# Reshaping a minibinder against a clostridial CopG domain protein

The surface covered by the starting binder was helical and largely nonpolar, rich in alanine and leucine. It belonged to a ribbon-helix-helix CopG domain-containing protein from Clostridia, against which the 79-residue minibinder laid two helices.

Target sequence: MEPRLSHQVSVRFDKPMFAKLWAASTAEGITVAEQVRRIVEAYFRGESARVGAPVVEDAVRRVMEPHIDRLAGMIAHNGVAAGTAAWLAKALVNLLTEVDPDDAWDQAVARAKAGVRRSMKENTEVEQVDED

Starting binder: PRLSRRQLEDIKELIEDIIEELERIIKSLRKIIAILEAMGFSGITEVLIEQAEDNIDYAEGIIELFEELYDIAEDKLNS

A model of the two together, with the target as the first chain:
Amino acid sequence: MEPRLSHQVSVRFDKPMFAKLWAASTAEGITVAEQVRRIVEAYFRGESARVGAPVVEDAVRRVMEPHIDRLAGMIAHNGVAAGTAAWLAKALVNLLTEVDPDDAWDQAVARAKAGVRRSMKENTEVEQVDED
Amino acid sequence: PRLSRRQLEDIKELIEDIIEELERIIKSLRKIIAILEAMGFSGITEVLIEQAEDNIDYAEGIIELFEELYDIAEDKLNS
């Protein structure tokens, strides 16, 4: 079964970028849409650095930017949700213990941040432990 | 104890629900990392992958704290 073009994105280019795409597509005798598809395919095959330096990189970046922005927003949303849970933990420290929740909270946050920054920089430990 | 038995049992149930939500957050972040890795953009996606991994470690640390609070609530119920 041959691949079909079943997914669509709508993208806009400024005048200089579109002129470059139009010139390249005209030179190849293909549509601008096909030129963009070829550039994206070459980028994912690791050929982007060899296929038309700045024009290729800029075109791929612009096509992918909205999807990357959406993923960044999802990451931020999940971070806020975890922060909300952290607030609830602070309230429960106060309710369950006689310890000042701000002191206990500061120690817990410092421990979590240190683990995040350093273990994740070394990375392989977190990936290997994740099977729990 | 300052908290009634019913309140302590409600707190344990709340903690269980929060841990479950945090585990769903971790699962979502891992899916996002897999998507970013499949994209293959080293410069563009590396920062986002690091941020997602940082959020996973943060959520895991919060789960550990809730587990400790769960044990404290259990101890108060048994005392």

All structures and effects here were computer predictions, not laboratory measurements. Each step changed the incumbent, meaning the best binder so far, and was judged against it.

## Step 1

Changing I to F at position 25 and L to Q at position 48 weakened the modelled interaction. In the first helix, I25 had rested against target N78 and A81; in the second, L48 had met target A72 and I75. The variant could not be placed reliably, perhaps because of added bulk or buried polarity.

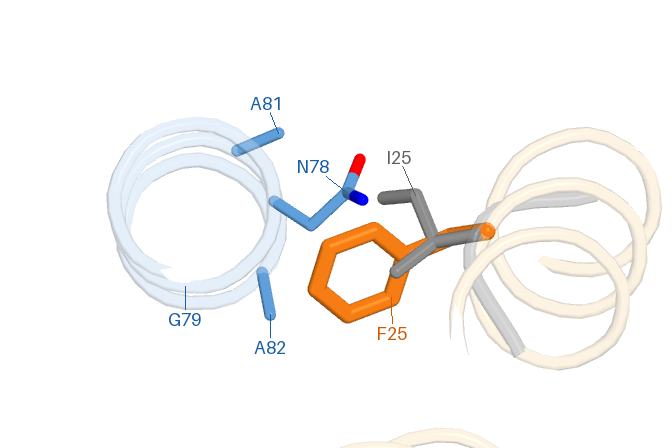
I to F at position 25 near target N78, G79, A81 and A82, with the old side chain gray, the new one orange and target residues blue. In every panel, a dashed line is a polar contact in that particular model; only those that persist from model to model count as bonds in the text.

## Step 2

With I to N at position 25 and A to W at position 73, computed binding went down. The small A73 had sat against target L96. Tryptophan may have crowded that spot, or asparagine may have suited target A81 poorly, but no dependable arrangement emerged to distinguish these explanations.

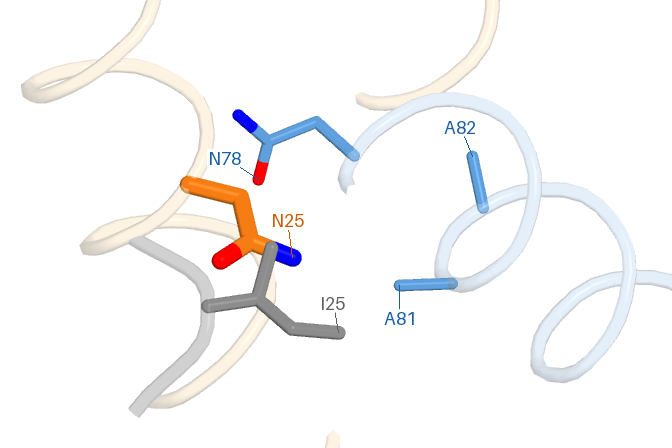
I to N at position 25, beside target N78, A81 and A82.

## Step 3

The predicted effect of I to N at position 11 and A to I at position 52 was negative. I11 had covered target L92 and L96, and A52 had adjoined target I75. The new contacts were uncertain; lost hydrophobic cover and crowding were both plausible causes.

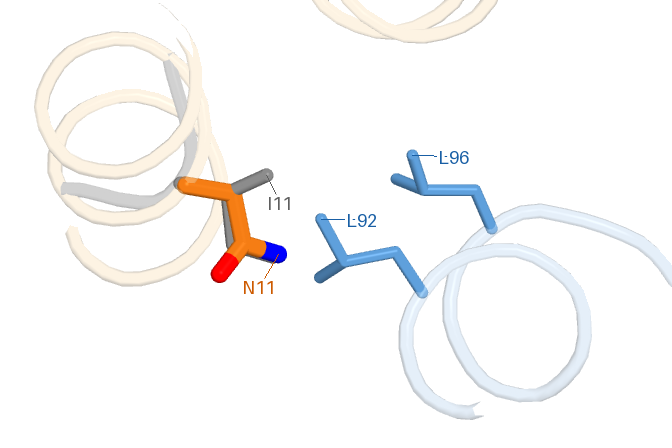
I to N at position 11, with target L92 and L96.

## Step 4

Changing I to F at position 18 left computed binding about level. The ring settled against target A85 and L88, which isoleucine had only grazed. Fuller contact brought no evident benefit, so the incumbent stayed.

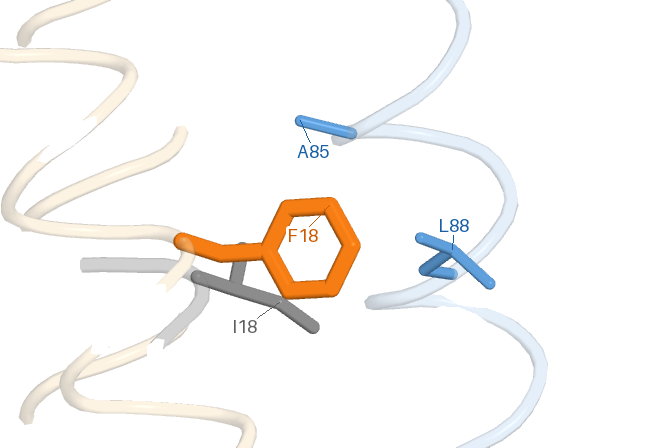
I to F at position 18, near target A85 and L88.

## Step 5

After I to L at position 15 and A to M at position 73, the modelled interface deteriorated. The original residues had touched target L92 and L96 respectively, and the variant found no convincing placement. Both enlargements of position 73 had now accompanied losses, suggesting limited room, although neither was tested alone.

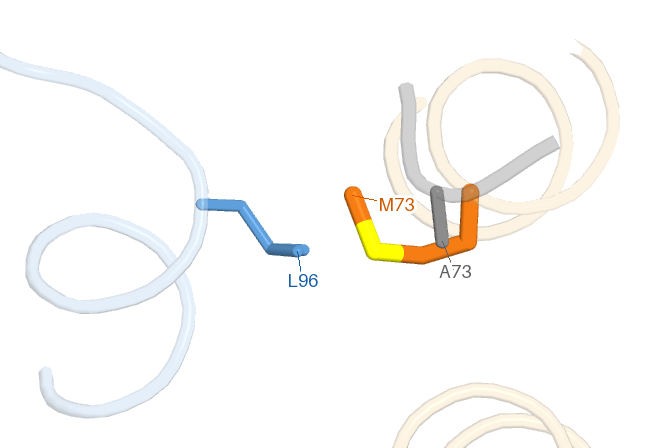
A to M at position 73, beside target L96.

## Step 6

The change of I to V at position 44 had little predicted effect and was not kept. Shorter by one carbon, valine only brushed target I68, where isoleucine had made firm contact, and the binder shifted. Close packing here seemed dispensable.

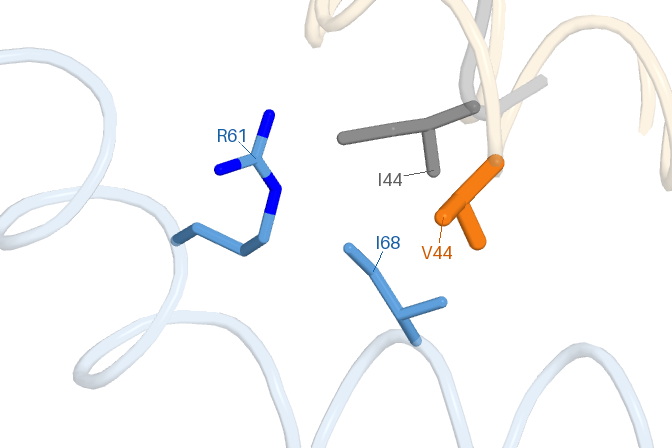
I to V at position 44, with target R61 and I68.

## Step 7

With I to L at position 35, the modelled interaction held roughly steady. Leucine, equal in size but differently branched, lay more fully against target L71. That was not enough to displace the incumbent.

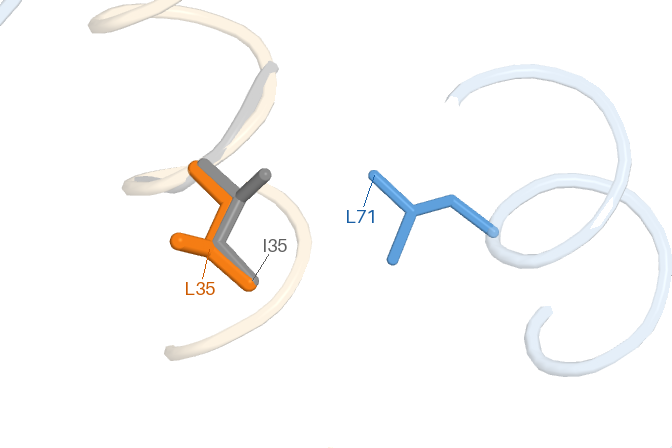
I to L at position 35, next to target L71.

## Step 8

A variant carrying L to I at position 29 and R to V at position 30 was predicted to bind more weakly. L29 had nestled against target I75 and N78, while R30 had no lasting partner. The variant's placement was unresolved. Both replacements branch near the backbone, which might have strained the first helix.

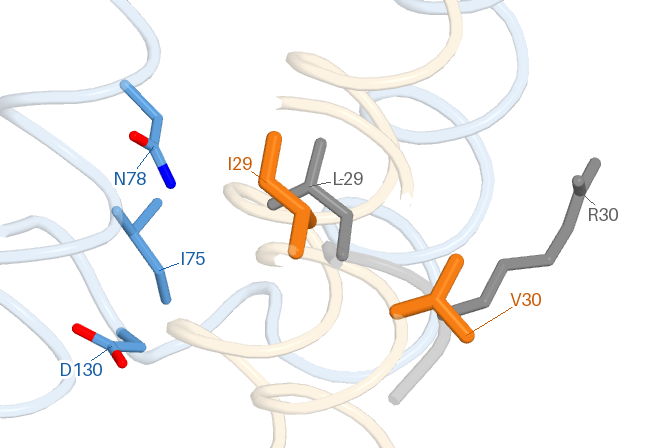
L to I at position 29 and R to V at position 30, with target I75, N78 and D130.

## Step 9

This step combined R to W at position 2, L to I at positions 22 and 65, and K to M at position 76, and computed binding fell. R2 had skimmed target E98, L22 had met target A82 and A85, and L65 had touched target A89 and W105. K76 had hydrogen-bonded to the backbone of target L96, which methionine's side chain cannot mimic. Without a trustworthy complex, no single cause stood out.

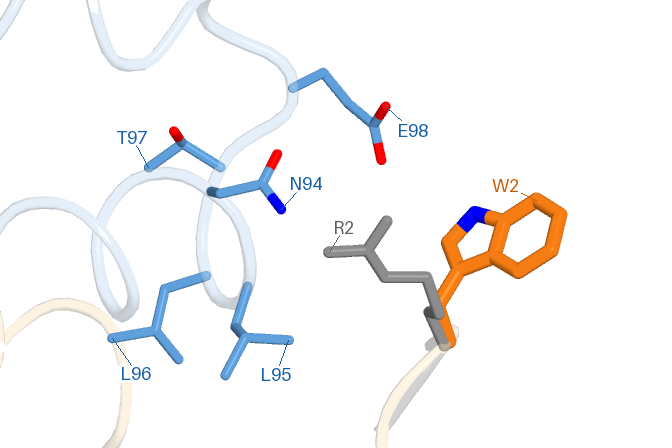
R to W at position 2, alongside target N94 through E98.

## Step 10

Changing I to S at position 44 and L to F at position 69 made the modelled interaction weaker. I44 had touched target I68, while L69 had fitted among target A89, L92, V93 and L96. A rigid ring may have overfilled that nonpolar hollow, though the new geometry was uncertain and serine could also have contributed.

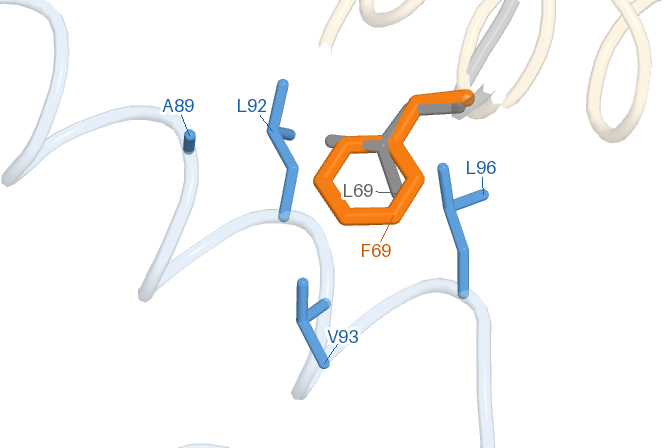
L to F at position 69, among target A89, L92, V93 and L96.

## Step 11

The predicted effect of I to S at position 25 was roughly neutral, and the incumbent remained. Serine traded packing against target N78 and A81 for a hydrogen bond to that same asparagine. Isoleucine therefore seemed optional, so its removal alone probably did not explain steps 1 and 2.

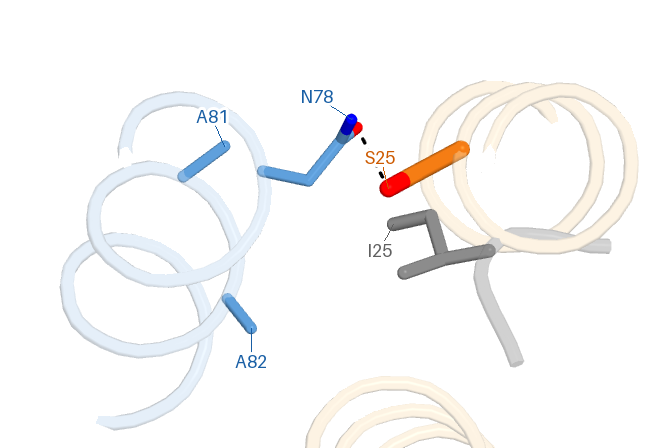
I to S at position 25, near target N78, A81 and A82.

## Step 12

Computed binding hardly moved with I to V at position 62, which was set aside. Valine kept target A85 and A86 but lost A82. Meanwhile, binder L3 reached target L96 and binder Y58 reached target G83, possibly compensating.

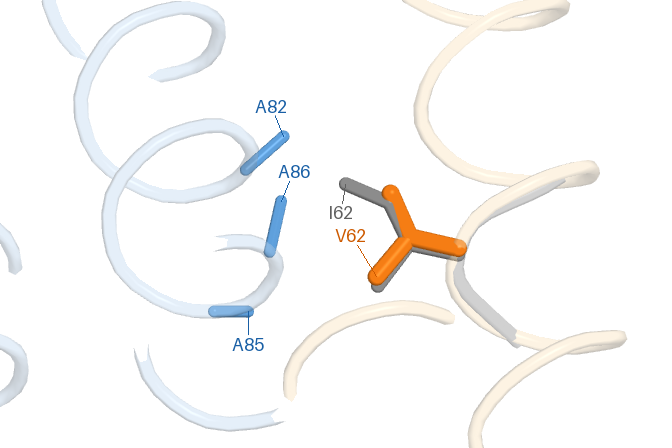
I to V at position 62, with target A82, A85 and A86.

## Step 13

Changing Y to P at position 58 left the modelled interaction much the same. Contact with target A82 vanished, as did the hydrogen bonds from binder N55 and K76 to the target backbone. Binder I62 and L65 gained target W105 and V93 respectively. Proline usually disrupts helices, and these contacts did not clearly explain the tolerance. Tyrosine stayed.

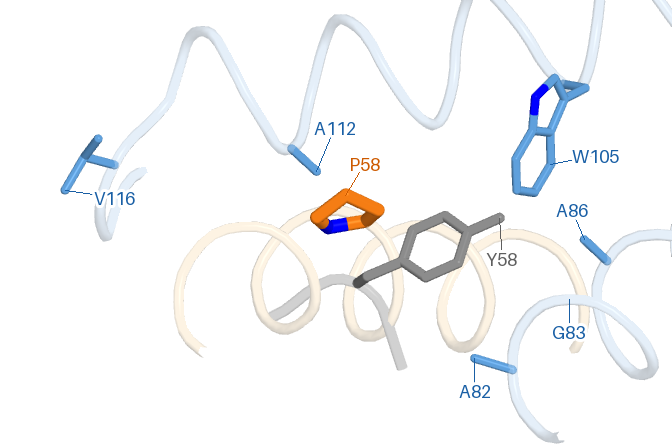
Y to P at position 58, with target A82, G83, A86, W105, A112 and V116.

## Step 14

With S to Q at position 28 and L to W at position 69, the modelled interface deteriorated. S28 had hydrogen-bonded to target N78, but the variant's contacts could not be trusted. Both aromatic replacements at position 69 had accompanied losses, consistent with a leucine-sized hollow, though neither was isolated.

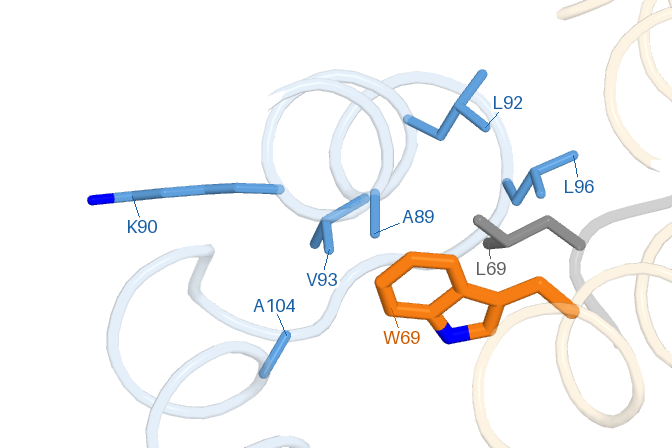
L to W at position 69, amid target A89, L92, V93 and L96.

## Step 15

With E to K at position 60 and G to A at position 61, the modelled interface improved, and both changes entered the incumbent. Neither original residue had held a consistent contact. Alanine's methyl group now met target W105 and V109, while lysine grazed target A112. Binder Y58, I62 and E64 gained target G83, W105 and R111 respectively, although I11 and I25 lost some packing and K76 lost its hydrogen bond. Alanine plausibly filled a gap and steadied the helix, but its contribution was not separated from lysine's.

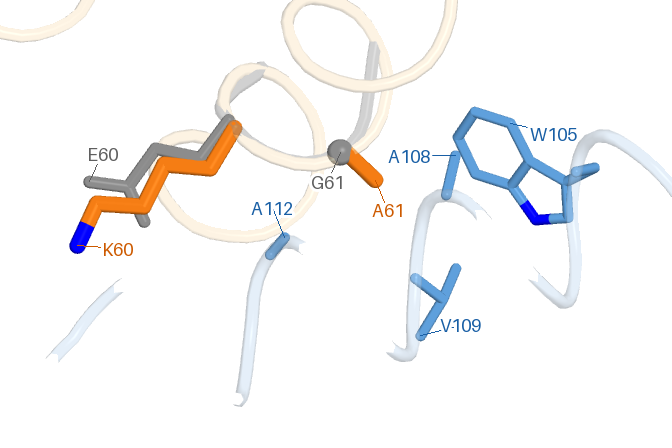
G to A at position 61 and E to K at position 60, near target W105, A108, V109 and A112.

## Step 16

Changing I to E at position 44 and F to Y at position 66 raised computed binding, and both were carried forward. Tyrosine retained target A85, A89 and L92, gave up L88, and added hydrogen bonds to the backbone of target A85 and A89. Glutamate still touched target I68 but approached the target's negatively charged E65 and D69. Binder I25 also regained target A81. The new hydrogen bonds may have outweighed any repulsion, although neither change was tested separately.

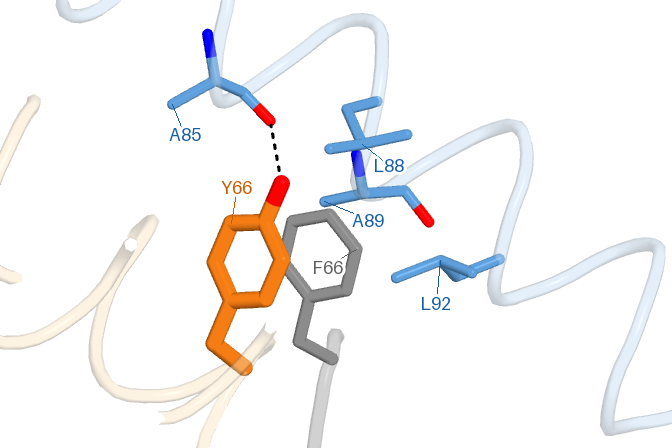
F to Y at position 66, with target A85, L88, A89 and L92.

## Step 17

After E to W at position 68, the modelled interaction got stronger, giving a new incumbent. Glutamate had formed a salt bridge with target R111; tryptophan instead spread across target V93, T97, V99 and A104. Binder E67 gained packing against target R118, while binder I15 and L65 lost target L92 and V93 respectively. Because this change came alone, it earned the credit, probably by burying a mostly nonpolar patch under its broad ring.

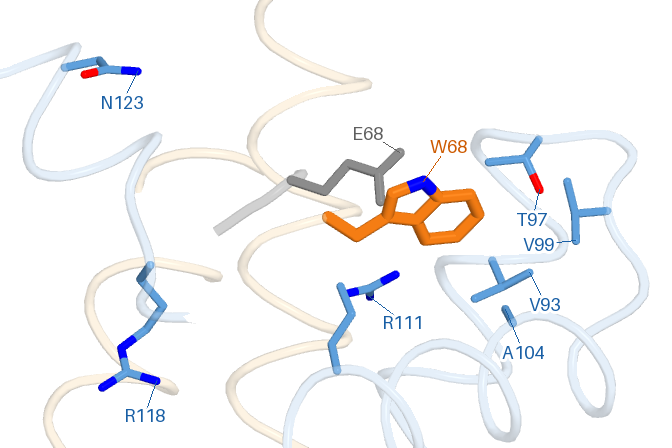
E to W at position 68, near target V93, T97, V99, A104 and R111.

## Step 18

Combining I to T at position 18, E to R at position 37, N to V at position 55 and E to W at position 67 gave a design predicted to bind more tightly. All four were kept.

W67 exchanged a salt bridge with target R118 for a hydrogen bond to its backbone, and lay along target R118, S119, M120 and N123. V55 met target G79, replacing a hydrogen bond to the backbone of target I75. T18 only skimmed target A85 and L88, loosening the earlier contact with the latter, and position 37 still lacked a steady partner. Elsewhere, binder L14, I15 and E16 gained target L88, L92 and M120 respectively, while binder S28 lost its bond to target N78. Tryptophan's coverage of the target loop was a plausible explanation, but was not isolated.

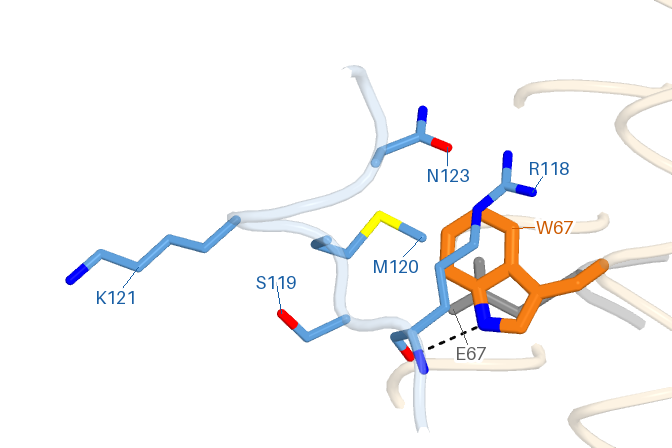
E to W at position 67, beside target R118, S119, M120, K121 and N123.

## The resulting design and what the predictions favored

The incumbent after step 18 was the overall best, with a modelled interface far better than the starting one.

Final binder: PRLSRRQLEDIKELIEDTIEELERIIKSLRKIIAILRAMGFSGETEVLIEQAEDVIDYAKAIIELYWWLYDIAEDKLNS

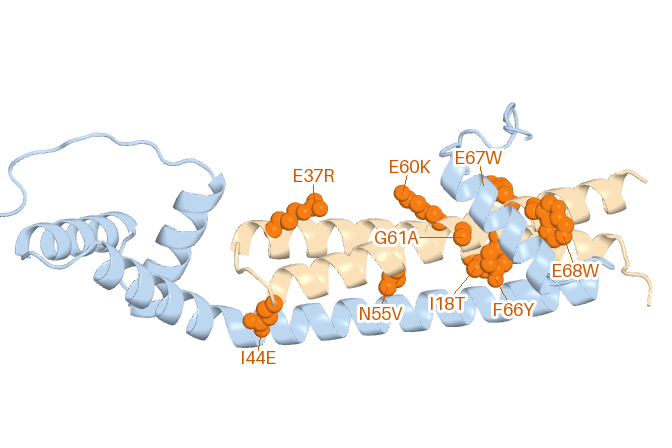
The whole final complex, with the target pale blue, the binder pale orange and side chains that differ from the start as orange spheres.

The predictions favored a nonpolar face along the target's helices. Binder L29, I32, F41 and L48 covered the stretch from target V60 to N78, while binder L22, I62, L65 and L69 continued from target A82 to L96.

The gains all included changes in the second helix between positions 61 and 68. The favored design had a small alanine at 61 against target W105 and V109, a hydrogen-bonding aromatic at 66, and tryptophans at 67 and 68, covering the target's R118 loop and V93 patch. Only the tryptophan at 68 was supported by a single change.

Modest hydrophobic swaps at positions 18, 35, 44 and 62 offered little. With the caution that every loss involved several changes, the predictions argued against aromatics at 69, larger residues at 52 and 73, polar residues at 11 and 48, and isoleucine in place of leucine at 22, 29 and 65.